The target is an alkylhydroperoxidase family enzyme from Pseudonocardiaceae, or possibly one domain of it: MSDNAERLPLIDPASAPEEVRSAFAKLPGVNLFRAMASATTLYPPFVDYLAELFQDMELDARTARLAVLLVGKLSDCHYVWRQNVVTAKSVGVTDEQIAATARGDLTARCFSPEQRAVLAFTEDCVINVEVADPIYDAAARELSARAIAELLYVVGTYMLICRFARSGRVPLDEKPGPSPYAS

The starting binder is a nanobody (VHH): QWQLVESGGGLVQAGGSLRLSCTASGFSIRYFIMGWYRQTAGNEREWVAFILSPREKKYADSVKGRFTISRDNAKNTVYLQMNSLKPEDTAVYYCAAAHKFSGLEEENFGYWGQGTPVTVSS

Residues are numbered sequentially along each chain, not by an antibody scheme. Every structure and outcome here comes from computation, not from measurement.

The site is largely helical, with a loop running from target Phe54 to Glu58. In the binder's CDR1, Arg30 forms a salt bridge with target Glu52, and Tyr31 lies against target Lys26 and Ala51. CDR2 follows the target loop, pairing binder Arg55 with target Asp56 and binder Glu56 with target Arg62. CDR3 reaches a mostly nonpolar patch around target Leu27, Pro28, Leu50 and Phe54. Each step makes one edit to the incumbent, the best design so far.

## Step 1: position 31

Changing tyrosine 31 to glutamate in CDR1 is predicted to weaken binding. The tyrosine rests against target Lys26 and Ala51 and hydrogen-bonds to target Asp48, whereas the glutamate variant cannot be placed on the target with confidence. Glutamate offers less nonpolar surface and would bring a negative charge near Asp48, either of which may explain the loss. Tyr31 stays.

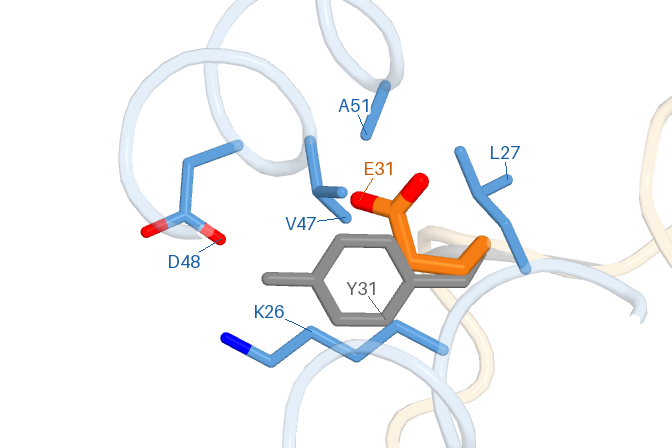
Tyrosine 31 to glutamate, laid onto the incumbent's pose, with the old side chain in gray, the new one in orange, and target residues including Lys26, Asp48 and Ala51 in blue. These views use one predicted model apiece and draw its polar contacts as dashes; a bond that most other predictions lack is treated as absent in the text.

## Step 2: position 101

The CDR3 edit of phenylalanine 101 to leucine scores below the incumbent and is dropped. The ring sits among target Leu27, Leu50, Phe54 and Arg65, and with leucine no reliable binding mode emerges. Both side chains are hydrophobic, so this patch probably also depends on the size and flat shape of the ring.

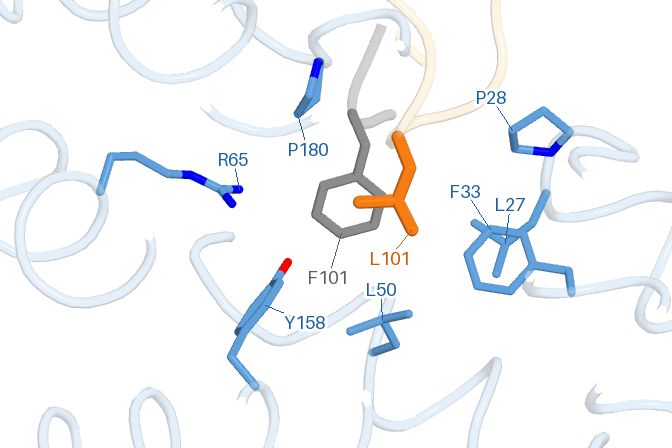
Phenylalanine 101 to leucine, with target Leu27, Leu50, Arg65 and Tyr158.

## Step 3: position 110

Editing glycine 110 to glutamate in CDR3 is predicted to be harmless, but no better. The glycine only grazes target Tyr181, while the glutamate leans on target Pro178. There seems to be room for a side chain here, but an added contact need not improve a design. The incumbent is unchanged.

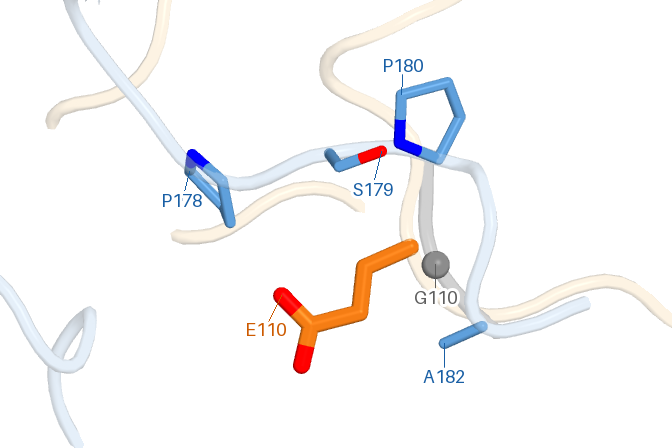
Glycine 110 to glutamate, beside target Pro178, Ser179 and Pro180.

## Step 4: position 108

Changing asparagine 108 to tyrosine, also in CDR3, is predicted to boost binding. The asparagine makes only glancing contact with target Pro180, and the tyrosine settles against target Val86. A large aromatic side chain can plausibly cover nonpolar surface that a short amide cannot reach. Tyr108 is carried forward in the new incumbent.

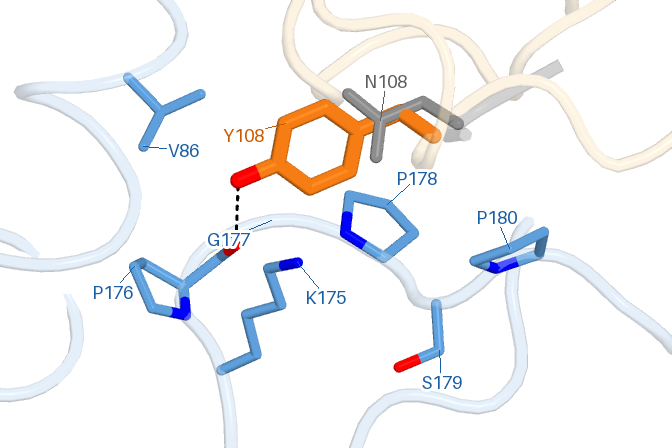
Asparagine 108 to tyrosine, with target Val86 and the stretch from Lys175 to Pro180.

## Step 5: position 31

The CDR1 edit of tyrosine 31 to valine scores about level with the incumbent. Valine keeps the packing against target Lys26 and Ala51, and elsewhere binder Lys100 gains a hydrogen bond to the backbone of target Leu53. Read alongside the glutamate result, this suggests that position 31 needs an uncharged packing surface, which need not be aromatic. With nothing gained overall, Tyr31 remains.

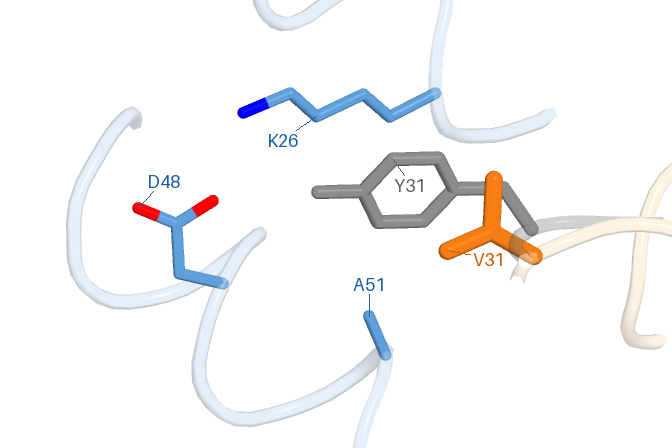
Tyrosine 31 to valine, with target Lys26, Asp48 and Ala51.

## Step 6: position 58

In CDR2, changing lysine 58 to leucine is predicted to diminish binding sharply. The lysine donates a hydrogen bond to the backbone of target Ser90, and the leucine variant has no dependable pose. A leucine side chain cannot make that bond, which may help hold this edge of the interface in place. Lys58 is retained.

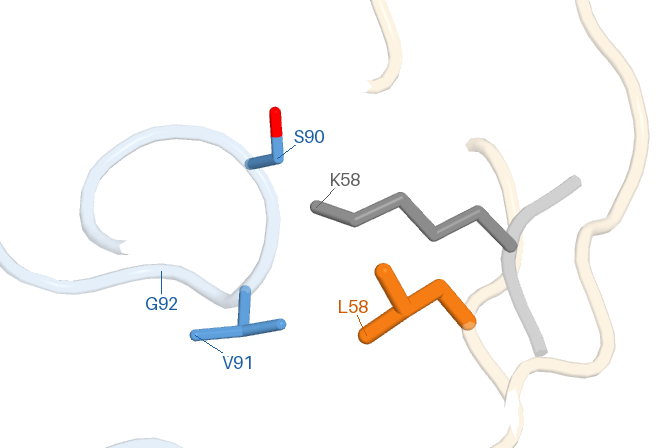
Lysine 58 to leucine, near target Ser90, Val91 and Gly92.

## Step 7: position 103

The edit of glycine 103 to serine in CDR3 is far inferior by the score and is rejected. The glycine merely brushes target Val86, yet with serine the modelled complex becomes uncertain. So light a contact does not explain the result. Glycine may permit a backbone turn, or a close approach to the target, that even a small side chain obstructs.

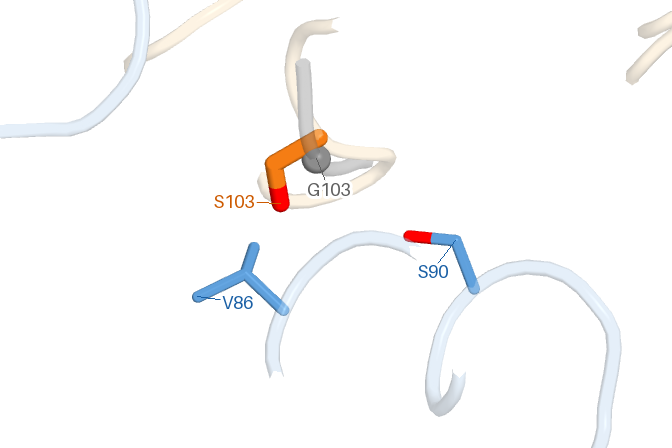
Glycine 103 to serine, with target Val86 and Ser90.

## Step 8: position 54

Changing proline 54 to lysine in CDR2 is predicted to strengthen binding. The proline simply rests on target Gln55. The lysine forms a backbone-to-backbone hydrogen bond with Gln55, and both packs against target Asp56 and makes a salt bridge with it. Binder Arg55 also gains packing against Asp56, while binder Lys100 loses a hydrogen bond to Gln55.

Unlike proline, lysine has a backbone NH to donate, and its positive charge suits the acidic target residue. Either feature could account for the gain. This variant becomes the incumbent, carrying Lys54 and Tyr108.

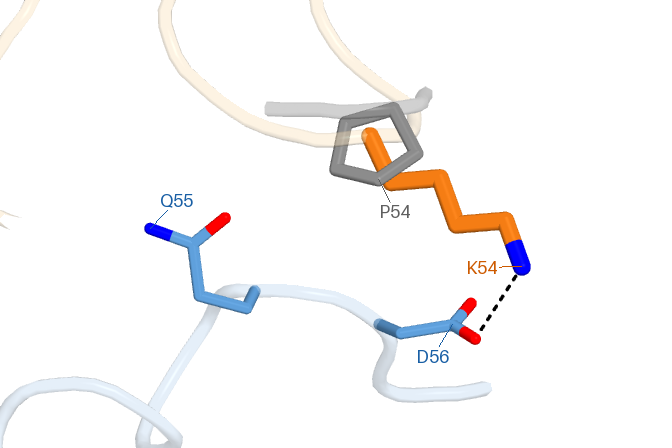
Proline 54 to lysine, with target Gln55 and Asp56.

## Step 9: position 108

Editing tyrosine 108 to isoleucine in CDR3 is predicted to be very harmful. In the incumbent, the tyrosine touches target Val86 and Pro176, but the isoleucine variant finds no convincing placement. Hydrophobicity alone appears insufficient. Like the original asparagine, isoleucine lacks the ring's reach, and its branching next to the backbone may also strain the loop. Tyr108 stays.

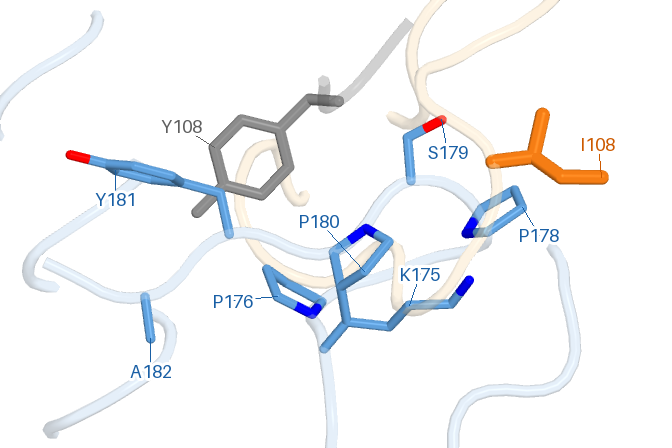
Tyrosine 108 to isoleucine, laid onto the incumbent's pose, with target Pro176, Pro178 and Pro180.

## Step 10: position 102

The CDR3 edit of serine 102 to arginine leaves predicted binding about the same. The serine skims target Gln83, Val86, Thr87 and Ser90. The arginine lies against target Pro28, Val30 and Pro176, and its backbone hydrogen-bonds to Gln83, but binder Tyr108 loses its contact with Val86. The gains may be offset by that loss, or by the cost of ordering a long, flexible side chain. Ser102 is kept.

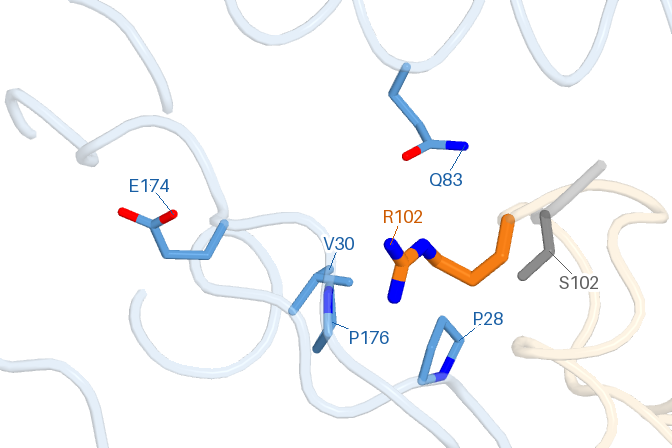
Serine 102 to arginine, with target Pro28, Val30, Gln83 and Pro176.

## Step 11: position 101

Changing phenylalanine 101 to aspartate in CDR3 is predicted to diminish binding. The phenylalanine nestles against target Leu27, Leu50 and Phe54, and its backbone hydrogen-bonds to target Gln83. Aspartate trades all of this for a salt bridge with target Arg65. The charge pair apparently cannot repay the lost packing, and as with leucine, the patch seems to prefer a large ring. The incumbent stands.

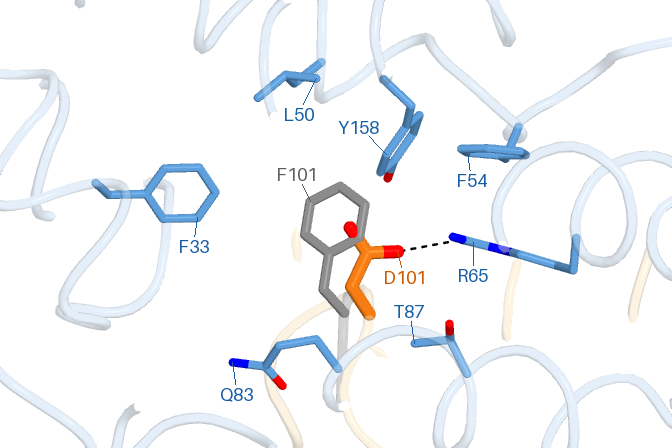
Phenylalanine 101 to aspartate, with target Leu50, Phe54, Arg65 and Gln83.

## Step 12: position 109

The edit of phenylalanine 109 to asparagine in CDR3 scores far below the incumbent and is discarded. Phe109 has no consistent contact with the target, yet the variant lacks a trustworthy pose, so the contacts offer no explanation. One possibility is that the ring packs within the nanobody and supports the shape of CDR3.

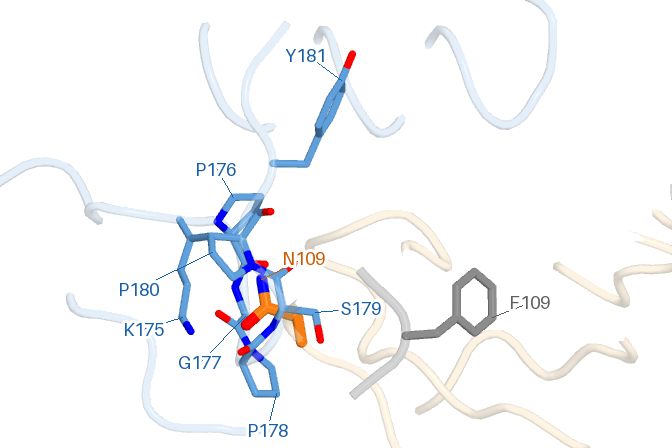
Phenylalanine 109 to asparagine, laid onto the incumbent's pose, with target Lys175 through Tyr181.

## Step 13: position 109

Changing phenylalanine 109 to glutamate is predicted to weaken binding greatly. Again there is no lasting target contact to lose, and again the binder cannot be placed reliably. A neutral polar residue and a charged one both fare badly, which fits a structural role for the nonpolar ring without proving it. Phe109 remains.

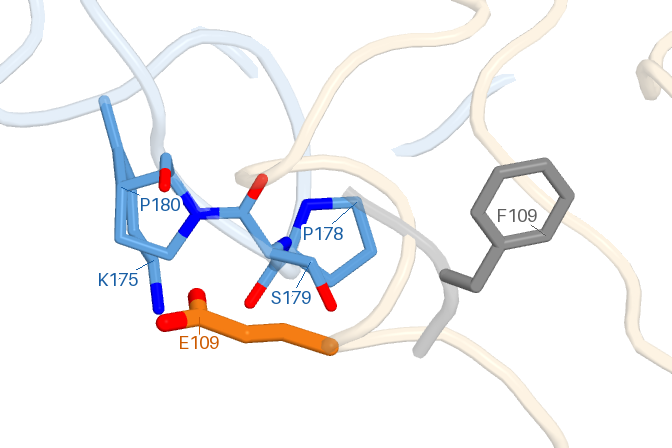
Phenylalanine 109 to glutamate, laid onto the incumbent's pose, with target Lys175, Pro178 and Pro180.

## Step 14: position 107

By the score, the CDR3 edit of glutamate 107 to methionine is far inferior. The glutamate hardly meets target Pro180, and the methionine variant yields no well-defined complex. The contacts leave this unexplained, though a charged, water-loving residue may help the loop keep its orientation. Glu107 is retained.

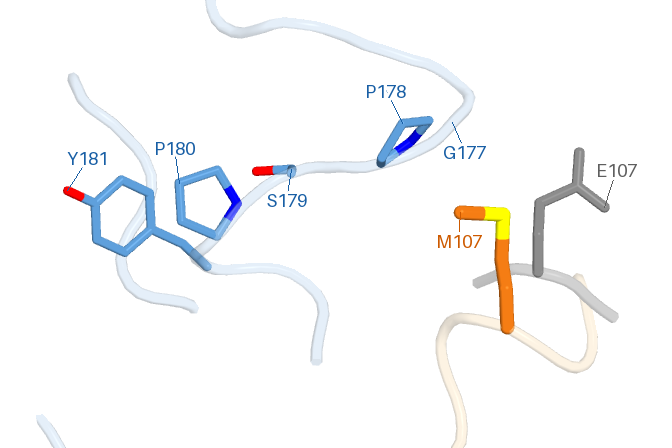
Glutamate 107 to methionine, with target Gly177 through Tyr181.

## Step 15: position 100

Changing lysine 100 to leucine in CDR3 is predicted to boost binding greatly. The lysine hydrogen-bonds to the backbone of target Ala51 and Leu53. Leucine gives up those bonds and packs against Ala51, while binder Tyr108 loses its contact with target Val86.

Burying a charged amine means stripping away its water, a cost that hydrogen bonds may not recover. Leucine probably fills this spot at lower cost. The variant becomes the incumbent.

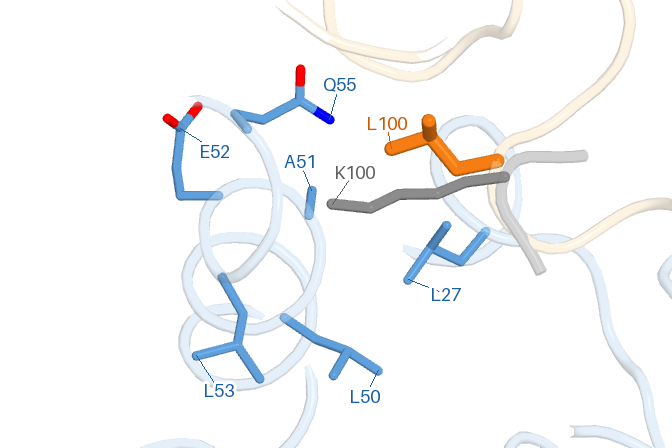
Lysine 100 to leucine, with target Leu50, Ala51, Leu53 and Gln55.

## The resulting design

The best design overall combines proline 54 to lysine, lysine 100 to leucine and asparagine 108 to tyrosine, and scores far above the start: QWQLVESGGGLVQAGGSLRLSCTASGFSIRYFIMGWYRQTAGNEREWVAFILSKREKKYADSVKGRFTISRDNAKNTVYLQMNSLKPEDTAVYYCAAAHLFSGLEEEYFGYWGQGTPVTVSS

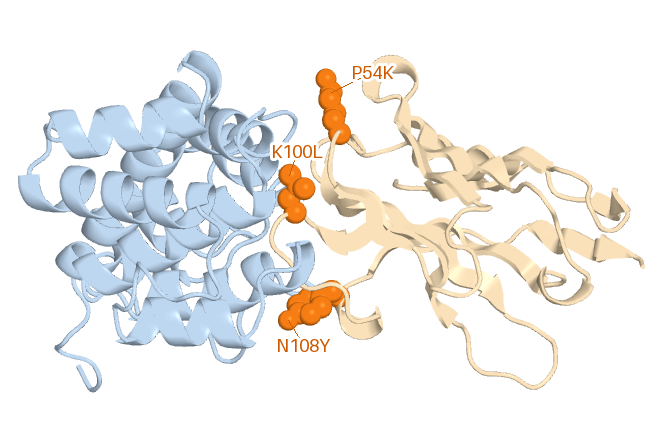
The whole final complex, with the target in pale blue, the binder in pale orange and the side chains that differ from the start as orange spheres.

Along the target loop and its flanks, the predictions favor matched charges and backbone hydrogen bonds. Binder Lys54 and Arg55 pair with target Asp56, binder Glu56 with target Arg62, and binder Arg30 with target Glu52.

On the neighboring surface they favor nonpolar packing. This means leucine at binder position 100 against target Ala51, and phenylalanine at 101 among target Leu27, Leu50 and Phe54. Position 31 takes tyrosine or valine against target Lys26 and Ala51. Position 108 does best with tyrosine, which finally lies against target Gly177 and hydrogen-bonds to the backbone of target Pro176.

The predictions disfavor the charged residues seen at binder positions 31, 100 and 101, and smaller aliphatic substitutes for the rings at 101 and 108. They also favor keeping binder Lys58, Gly103, Glu107 and Phe109. None of these is among the final design's main contacts, yet every replacement tried there is predicted to weaken binding greatly.